The starting design is an antibody Fv set against a bacterial polymerase nucleotidyl transferase domain-containing protein. All structures and outcomes here are computed, not measured: the effect of each change comes from comparing predicted interfaces.

Target sequence: MDKEKIIKILRDNRPLLARHHVRSLSVFGSVVRGKVGPSSDIDVLVEFEPGAAVGLFEFMRLKRELSELLGMEVDLGTPDALHPALRDDILREAVHVA

Starting design: VH: DVQLQESGPSLVKPSQTLSLTCSVTGDSVSRGVWSWIRKFPGNRLEYMGFVYSDGGTRYNPSLKSRISITRDTSKNQYYLDLNSVTTEDTATYYCANGRYEYWGQGTLVTVSA VL: DIVLTQSPATLSVTPGNSVSLSCRASQSILSLLHWYQQKSHESPRLLIKYTDDLESGIPSRFSGSGSGTDFTLSINSVETEDFGMYFCQQIYSGSRTFGGGTKLEIK

Computed backbone of the complex, before any changes:
Amino acid sequence: MDKEKIIKILRDNRPLLARHHVRSLSVFGSVVRGKVGPSSDIDVLVEFEPGAAVGLFEFMRLKRELSELLGMEVDLGTPDALHPALRDDILREAVHVA
Amino acid sequence: DVQLQESGPSLVKPSQTLSLTCSVTGDSVSRGVWSWIRKFPGNRLEYMGFVYSDGGTRYNPSLKSRISITRDTSKNQYYLDLNSVTTEDTATYYCANGRYEYWGQGTLVTVSA
Amino acid sequence: DIVLTQSPATLSVTPGNSVSLSCRASQSILSLLHWYQQKSHESPRLLIKYTDDLESGIPSRFSGSGSGTDFTLSINSVETEDFGMYFCQQIYSGSRTFGGGTKLEIK
């Protein structure tokens, strides 16, 4: 599944994202570089609405719902949880999808 | 080439646990999403659940109290356990990957006294 | 649960003609609908993902359309290999419900 298809799926189904307090989603990693195979994970960066109290269980629920939506394992992260040494490179590479 | 194959008993008694194995070749169950689906007599299909790369699961709410999907990455297999079966659980059981591109052959399981 | 109603239940067609199969959802499922074919003694085969995304290896005579509650699978110039059952599936809710199927048979 390529980046353009992911964008279309998420854009066509935006109300699904709103249920999880999602402000935006971005993809990075192998999807951006065009190297996605049958068992590849999709690296997704999420930003939540300001003031949303998103705990670990809600975060895990979103991760799994995105995986079900796309039929692929989603590796979900937030900007503040990124390893400091990698954060700037990941944010520079990331492509807004929804 | 990814291949999936179901195995397990063809006959299970009511109130017992139905246990099936999906053997995967050509891909690793340690990555991606893996599922179980069943087809009842009369051509009705039902999604049962997923298992993810971290061992976590999601289940059809209609089965949540009775279903368990697990995996053994060293054997490259994942499993279905369905507890407290009744004759209504008689179906052909399929394993498939998370995008439904690859399916097993299906195995008919009959629940009968 | 979201109910998917497929119509007609059976569709008789002469090879070479075109057909449309309907799937209606009891509530909006956005574009989150897949289509499958299942021939006798075979496993289901994914045809169309997300309403209109043709699966790799599926002939271009198959196409999908719709949104919200109304969805259509179209087969241009039906071939003898196309006869069998066709199912839609919603992936909007956690039950991921299938429709009851349409049997496509030779007229």

Heavy-chain residues carry the prefix H:, light-chain residues L:, and target residues none. Numbering runs sequentially along each chain and follows no antibody scheme.

The Fv spans two helical stretches of the target and the loops nearby. On one stretch, H:D54 forms a salt bridge with R64, while E68 is surrounded by H:F50, H:Y52, H:R58 and L:R96. Just beyond, H:R99 lies against loop residues G71 and M72, and H:D27 hydrogen-bonds to S39 in another loop. The light chain covers the N-terminal helical stretch: L:D53 and L:D52 pair with K5 and K8, L:L30, L:S31 and L:L32 gather around N13, and L:Y50 reaches from I9 to L69 and L70.

## Round 1: CDR-H3 and CDR-L2

Against the target, H:R99Q + L:Y50I makes for a much worse predicted binder. The variant cannot be placed reliably, so its contacts are unknown. Glutamine shortens the side chain that covered G71 and M72, and isoleucine lacks the hydroxyl with which tyrosine can bond to the L69 and L70 backbone. Either change could be responsible.

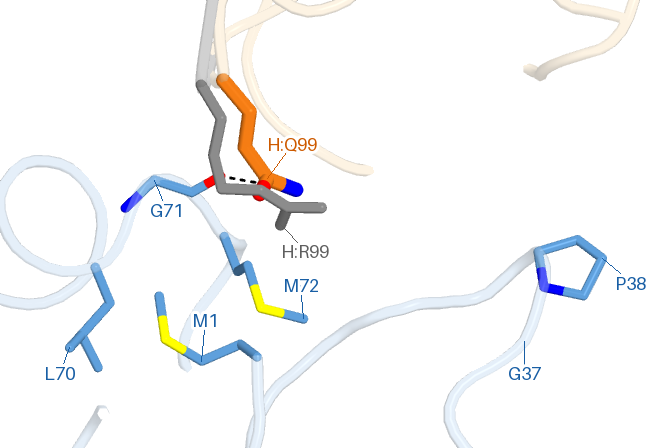
H:R99Q near target G71 and M72, with the old side chain gray, the new one orange and target residues blue. These views use one predicted model apiece and draw its polar contacts as dashes; the text follows the consensus of the predictions, so the two can differ.

## Round 2: CDR-H2 and CDR-L3

Following H:R58H + L:R96K, predicted affinity is roughly maintained, and the starting design stays. Histidine gives up the salt bridge to E68 and only grazes it. Meanwhile L:K96 forms a salt bridge to E68, where arginine bonded to the backbone. One positive partner may simply replace another.

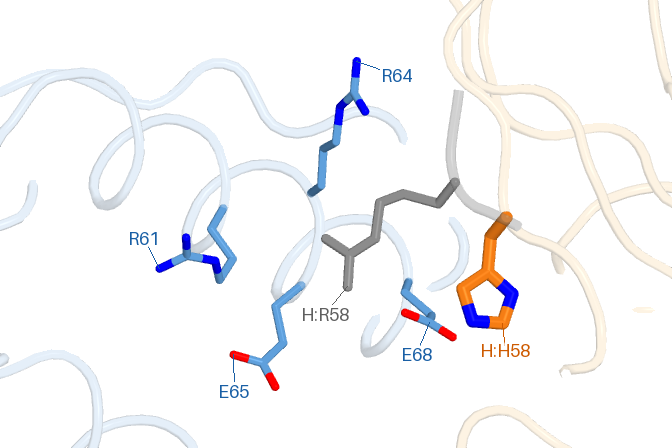
H:R58H beside target R64, E65 and E68.

## Round 3: CDR-H2 and CDR-H3

As a result of H:R58N + H:R99G, computed affinity decreases sharply. No dependable binding mode emerges. Neutral asparagine cannot form a salt bridge with E68, and glycine has no side chain to lay over G71 and M72, so two neighboring sites are plausibly weakened together.

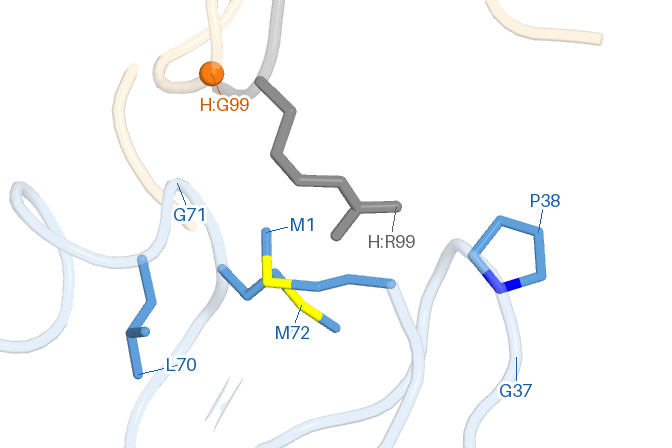
H:R99G near target P38, G71 and M72.

## Round 4: CDR-H1 and CDR-H2

The predicted binding outcome for H:R31L + H:F50V + H:S53D is a heavy loss. The position of the Fv becomes uncertain. Valine removes the ring that rested on E68, aspartate brings negative charge near E73, and leucine replaces a polar side chain at the edge of S39. These possible costs cannot be separated.

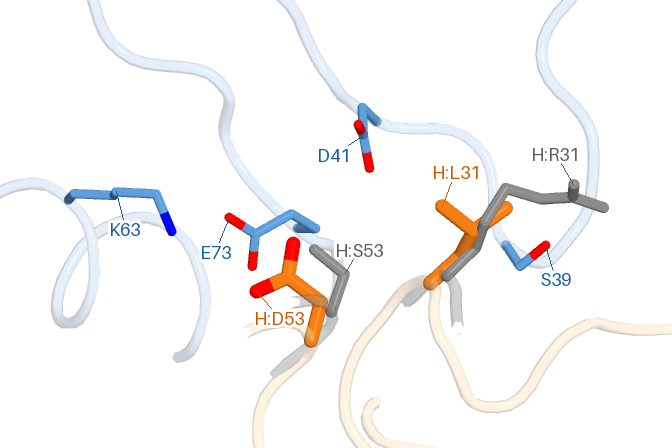
H:S53D and H:R31L near target S39, D41 and E73.

## Round 5: CDR-H1, CDR-H2 and CDR-L2

With H:G32A + H:F50V + L:Y50I, much of the modelled affinity is lost. Again the complex is too uncertain to read. Alanine adds a methyl group close to E73, while the aromatic rings against E68 and against I9 and L69 give way to short, branched side chains that probably lack the reach.

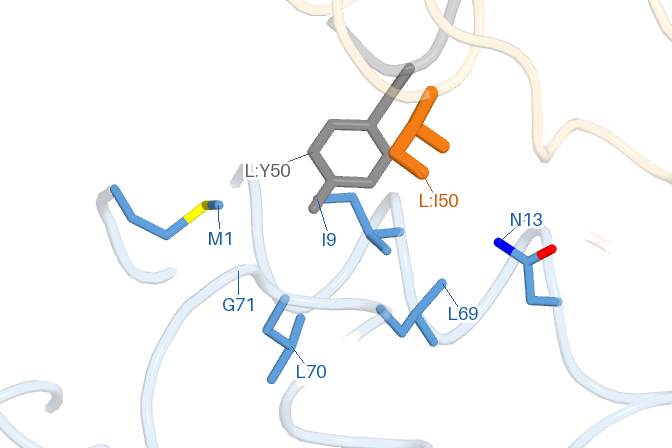
L:Y50I among target I9, L69 and L70.

## Round 6: CDR-H2 and CDR-L3

H:R58K + L:S95T makes for a better predicted binder, and the pair is carried forward. Lysine keeps the salt bridge to E68, though with less surface contact than arginine. Neither serine nor threonine at L:95 touches the target consistently, and L:Y50 loses its bond to the L70 backbone. The contacts do not explain the improvement.

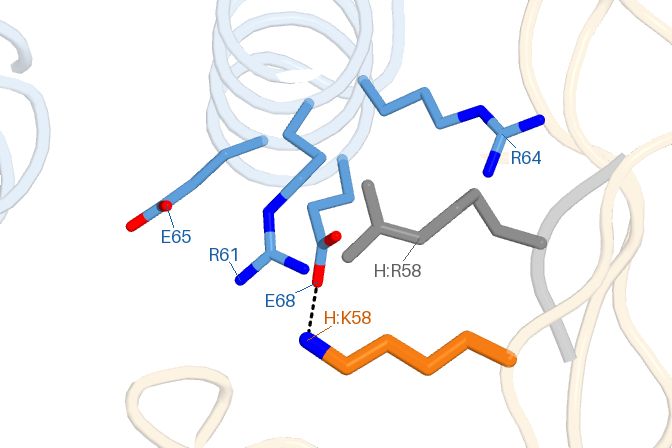
H:R58K beside target R64, E65 and E68.

## Round 7: CDR-H2 and CDR-H3

After H:G56D + H:K58N + H:R99Q, predicted affinity falls far below that of the best design so far. No trustworthy arrangement is found. An aspartate near R64 might seem complementary, but the same variant removes the salt bridge to E68 and the arginine over G71 and M72. As in round 3, losing both basic residues may be too much.

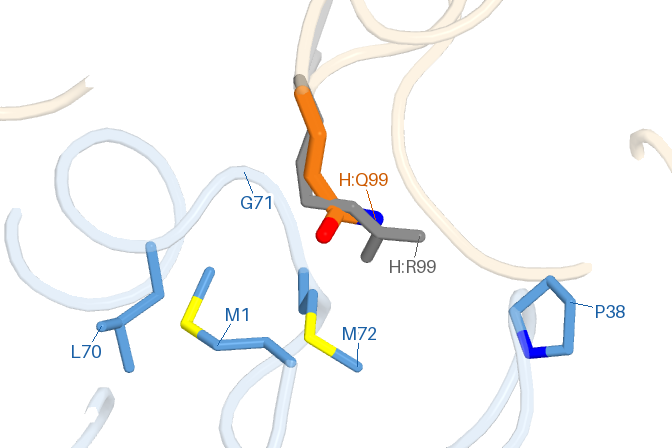
H:R99Q near target P38, G71 and M72.

## Round 8: CDR-H1 and CDR-H2

As a result of H:V33L + H:Y52F, computed affinity increases, and this becomes the best design so far. The longer leucine keeps contact with S67 and extends to M72. Phenylalanine gives up the hydrogen bond to E68 but lies along R64, S67 and E68. The backbone bond to E73 passes from H:G32 to H:S53, and H:R31 loses its links to S39 and D41. Better nonpolar packing seems to outweigh these polar losses.

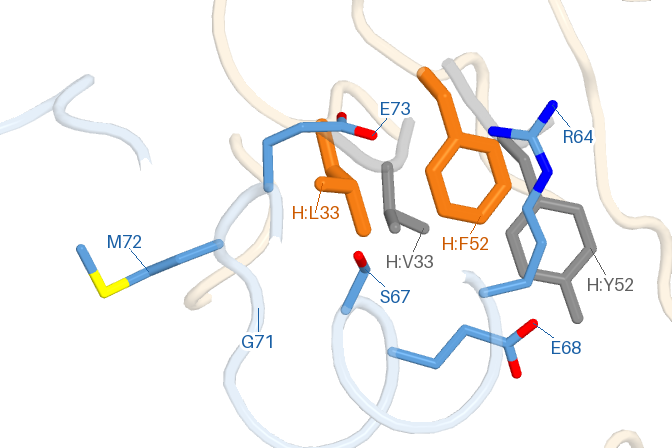
H:Y52F and H:V33L against target R64, S67, E68 and M72.

## Round 9: CDR-H2, CDR-H3 and CDR-L2

For H:F52G + H:R99K + L:D53N, the predicted outcome is a large loss of binding. Glycine abandons R64, S67 and E68, and H:L33 slips off M72. Asparagine reduces the salt bridge with K5 to a hydrogen bond. Lysine keeps the arginine's contacts with G71, M72 and the P38 backbone, so the missing ring and the weaker pairing with K5 are the more visible suspects.

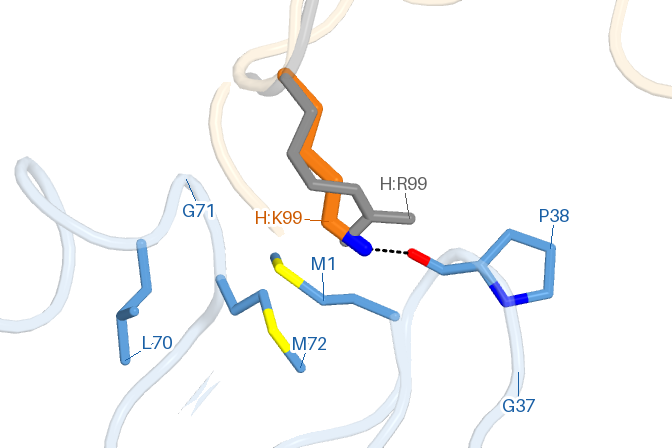
H:R99K near target P38, G71 and M72.

## Round 10: CDR-H3, CDR-L1 and CDR-L3

Modelled affinity is lost with H:R99Q + L:S31K + L:Y92L. Glutamine still covers G71 and M72 but no longer bonds to the P38 backbone. L:K31 forfeits the serine's hydrogen bonds to N13 and sets a positive charge near K8, while L:L92 touches L16 as tyrosine did. The polar changes probably account for the decline.

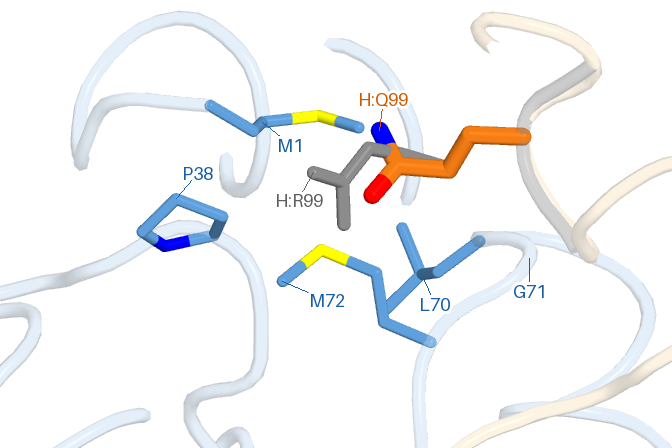
H:R99Q near target P38, G71 and M72.

## Round 11: CDR-H2 and CDR-H3

H:F52Y + H:G56E + H:G98L yields a better predicted binder, and all three mutations are kept. Two glycines that scarcely reached the target gain side chains: H:E56 rests against R64, and H:L98 against G71. The restored tyrosine contacts R64 but not S67 or E68. H:R99 adds a bond to the G71 backbone, and L:R96 a salt bridge to E68. Filling the space beside the glycines is a plausible explanation, though no mutation is tested alone.

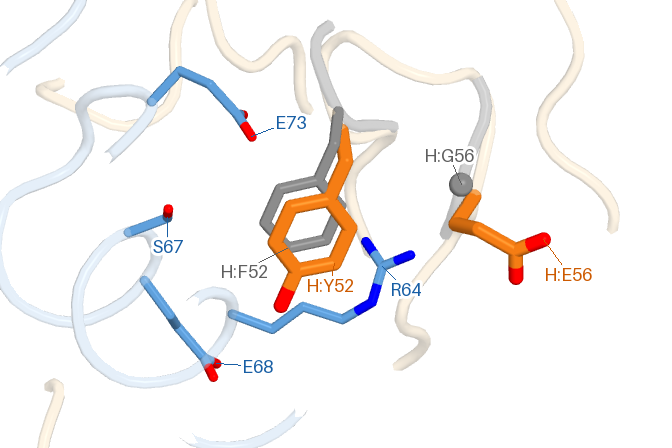
H:F52Y and H:G56E beside target R64, S67 and E68.

## Round 12: CDR-H3 and CDR-L3

Following H:R99G + L:Y92L, predicted affinity is about maintained, and the round 11 design remains the reference. Glycine drops the backbone bonds to P38 and G71 and the contact with M72, and the L:R96 salt bridge disappears, as do contacts with E73 and P15. In exchange, L:L92 sits more closely on L16, H:Y102 meets P38, and H:Y52 bonds to E68 and the R64 backbone. Unlike in round 3, H:K58 and H:L98 are present, which may help make the arginine dispensable.

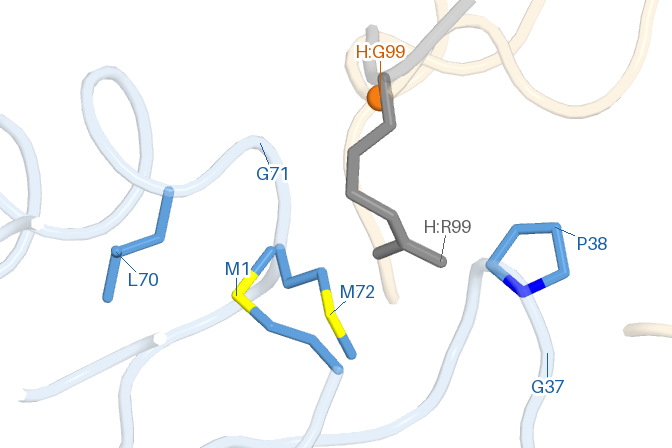
H:R99G near target P38, G71 and M72.

## Round 13: CDR-H3 and CDR-L1

As a result of H:R99W + L:I29L, computed affinity decreases steeply. Tryptophan lies against L70 and G71, giving up M72 and both backbone bonds, and L:29 loses its faint touch on N13. H:Y52 gains a bond to E68 as L:R96 loses its salt bridge. Since glycine was tolerated at H:99, lost arginine contacts are an incomplete explanation; the ring may fit poorly, or L:I29L may disturb its loop.

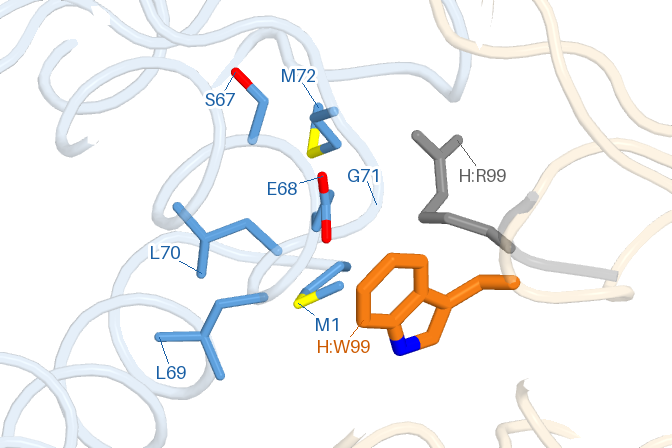
H:R99W beside target L70, G71 and M72.

## Round 14: CDR-H1, CDR-L1 and CDR-L3

The predicted binding outcome for H:R31Y + L:L30P + L:R96E is a severe loss. The variant settles into no credible complex. Glutamate puts a like charge where arginine paired with E68. Proline removes the leucine spanning N13, P15 and L16 and may bend the loop, while tyrosine changes the side chain against S39. Repulsion is a likely contributor, but is not isolated.

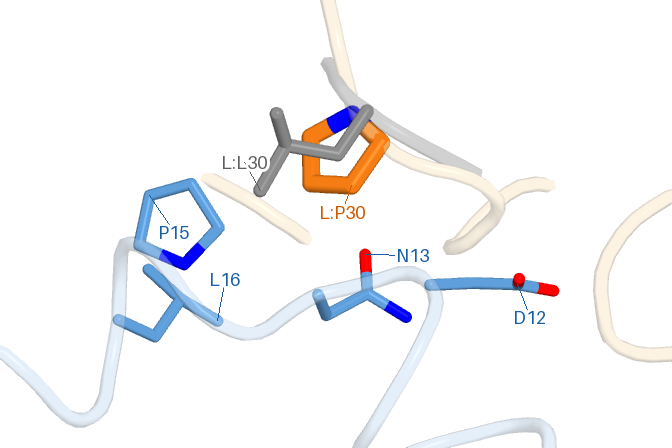
L:L30P near target N13, P15 and L16, with the variant laid onto the earlier design's pose.

## Round 15: CDR-H1 and CDR-L1

With H:D27T + L:S31K + L:L32F, modelled affinity is neither clearly gained nor lost, so none is adopted. Threonine keeps the bond to S39 and, along with H:Y102, touches P38. Phenylalanine adds D12 to the contacts with N13 and L69. However, L:K31 again gives up the bonds to N13 and approaches K8, L:D52 loses its salt bridge to K8, and L:L30 leaves L16. Extra packing may offset the poorer electrostatics.

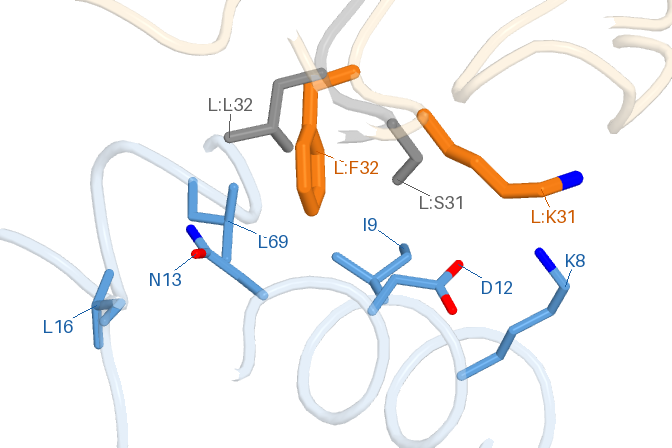
L:L32F and L:S31K among target K8, D12, N13 and L69.

## Round 16: CDR-H2 and CDR-L1

Against the target, H:D54Q + L:L30H makes for a worse predicted binder. Glutamine loses the salt bridge to R64, and H:E56 also comes away from that residue. Histidine retains only P15 of the patch that leucine covered. Contacts with E73 and the P38 backbone lapse as well, and new ones from H:V2 to P38 and H:D27 to S39 apparently fail to compensate.

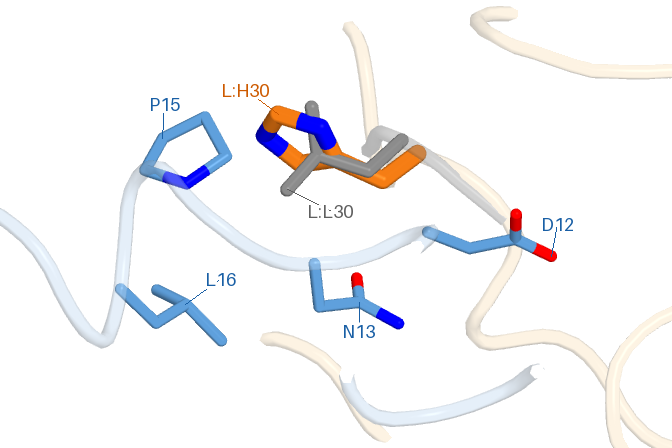
L:L30H near target N13, P15 and L16.

## Round 17: CDR-H2, CDR-H3 and CDR-L2

Following H:Y52H + H:R99K + L:Y50R, predicted affinity decreases greatly. Histidine stays against R64, but lysine keeps only the contact with G71. L:R50 still touches I9 yet loses the bond to the L69 backbone. H:L33 shifts from M72 to E68, which H:L98 now also meets. Given round 12, the change at L:50, which brings positive charge toward a hydrophobic patch, is a reasonable but unproven suspect.

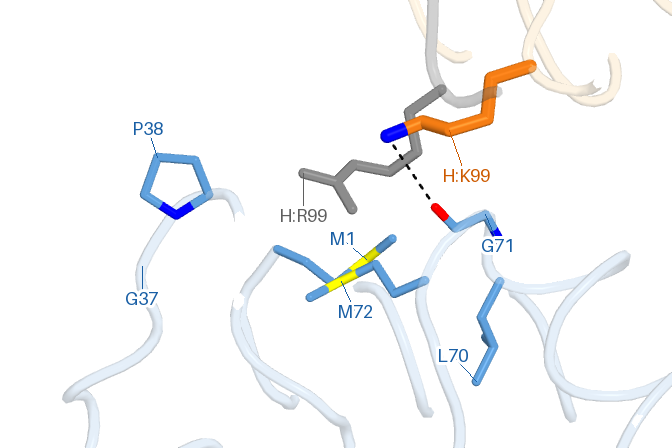
H:R99K near target P38, G71 and M72.

## What the target asks of a binder

The best design overall is that of round 11, with a confidently modelled interface and far better predicted binding than the start. It carries H:V33L + H:G56E + H:R58K + H:G98L + L:S95T, with H:52 back to tyrosine.

Final design: VH: DVQLQESGPSLVKPSQTLSLTCSVTGDSVSRGLWSWIRKFPGNRLEYMGFVYSDGETKYNPSLKSRISITRDTSKNQYYLDLNSVTTEDTATYYCANLRYEYWGQGTLVTVSA VL: DIVLTQSPATLSVTPGNSVSLSCRASQSILSLLHWYQQKSHESPRLLIKYTDDLESGIPSRFSGSGSGTDFTLSINSVETEDFGMYFCQQIYSGTRTFGGGTKLEIK

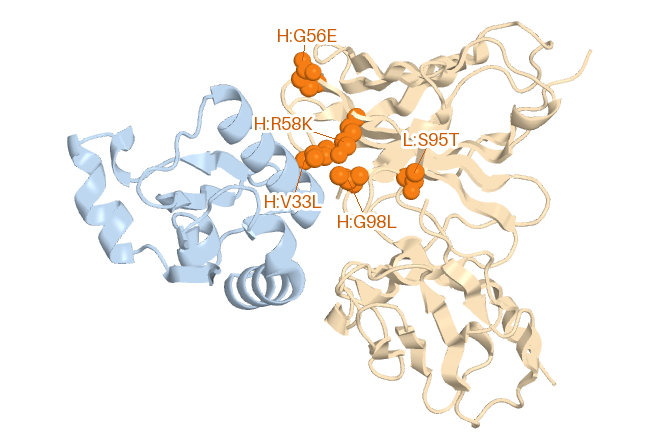
The whole final complex, with the target pale blue, the binder pale orange and side chains that differ from the start as orange spheres.

Because mutations always come in groups, the preferences at single positions are inferences. The predictions favor a heavy chain that encloses the stretch from R64 to E73. R64 suits acidic neighbors at H:54 and H:56, with tyrosine or phenylalanine at H:52. E68 suits a ring at H:50 and positive partners at H:58 and L:96. Leucines at H:33 and H:98 fill the space around S67, G71 and M72. Arginine at H:99 adds backbone bonds, although glycine is tolerated there in one combination.

On the light chain, the predictions favor tyrosine at L:50 against I9 and L69, aspartates facing K5 and K8, hydrophobic side chains at L:30 and L:32, and serine at L:31 to bond with N13. They disfavor variants that replace the rings at H:50, H:52 or L:50 with smaller or charged residues, remove the basic residues at H:58 and H:99 together, neutralize H:D54, put tryptophan at H:99 or proline at L:30, or point an acid at E68.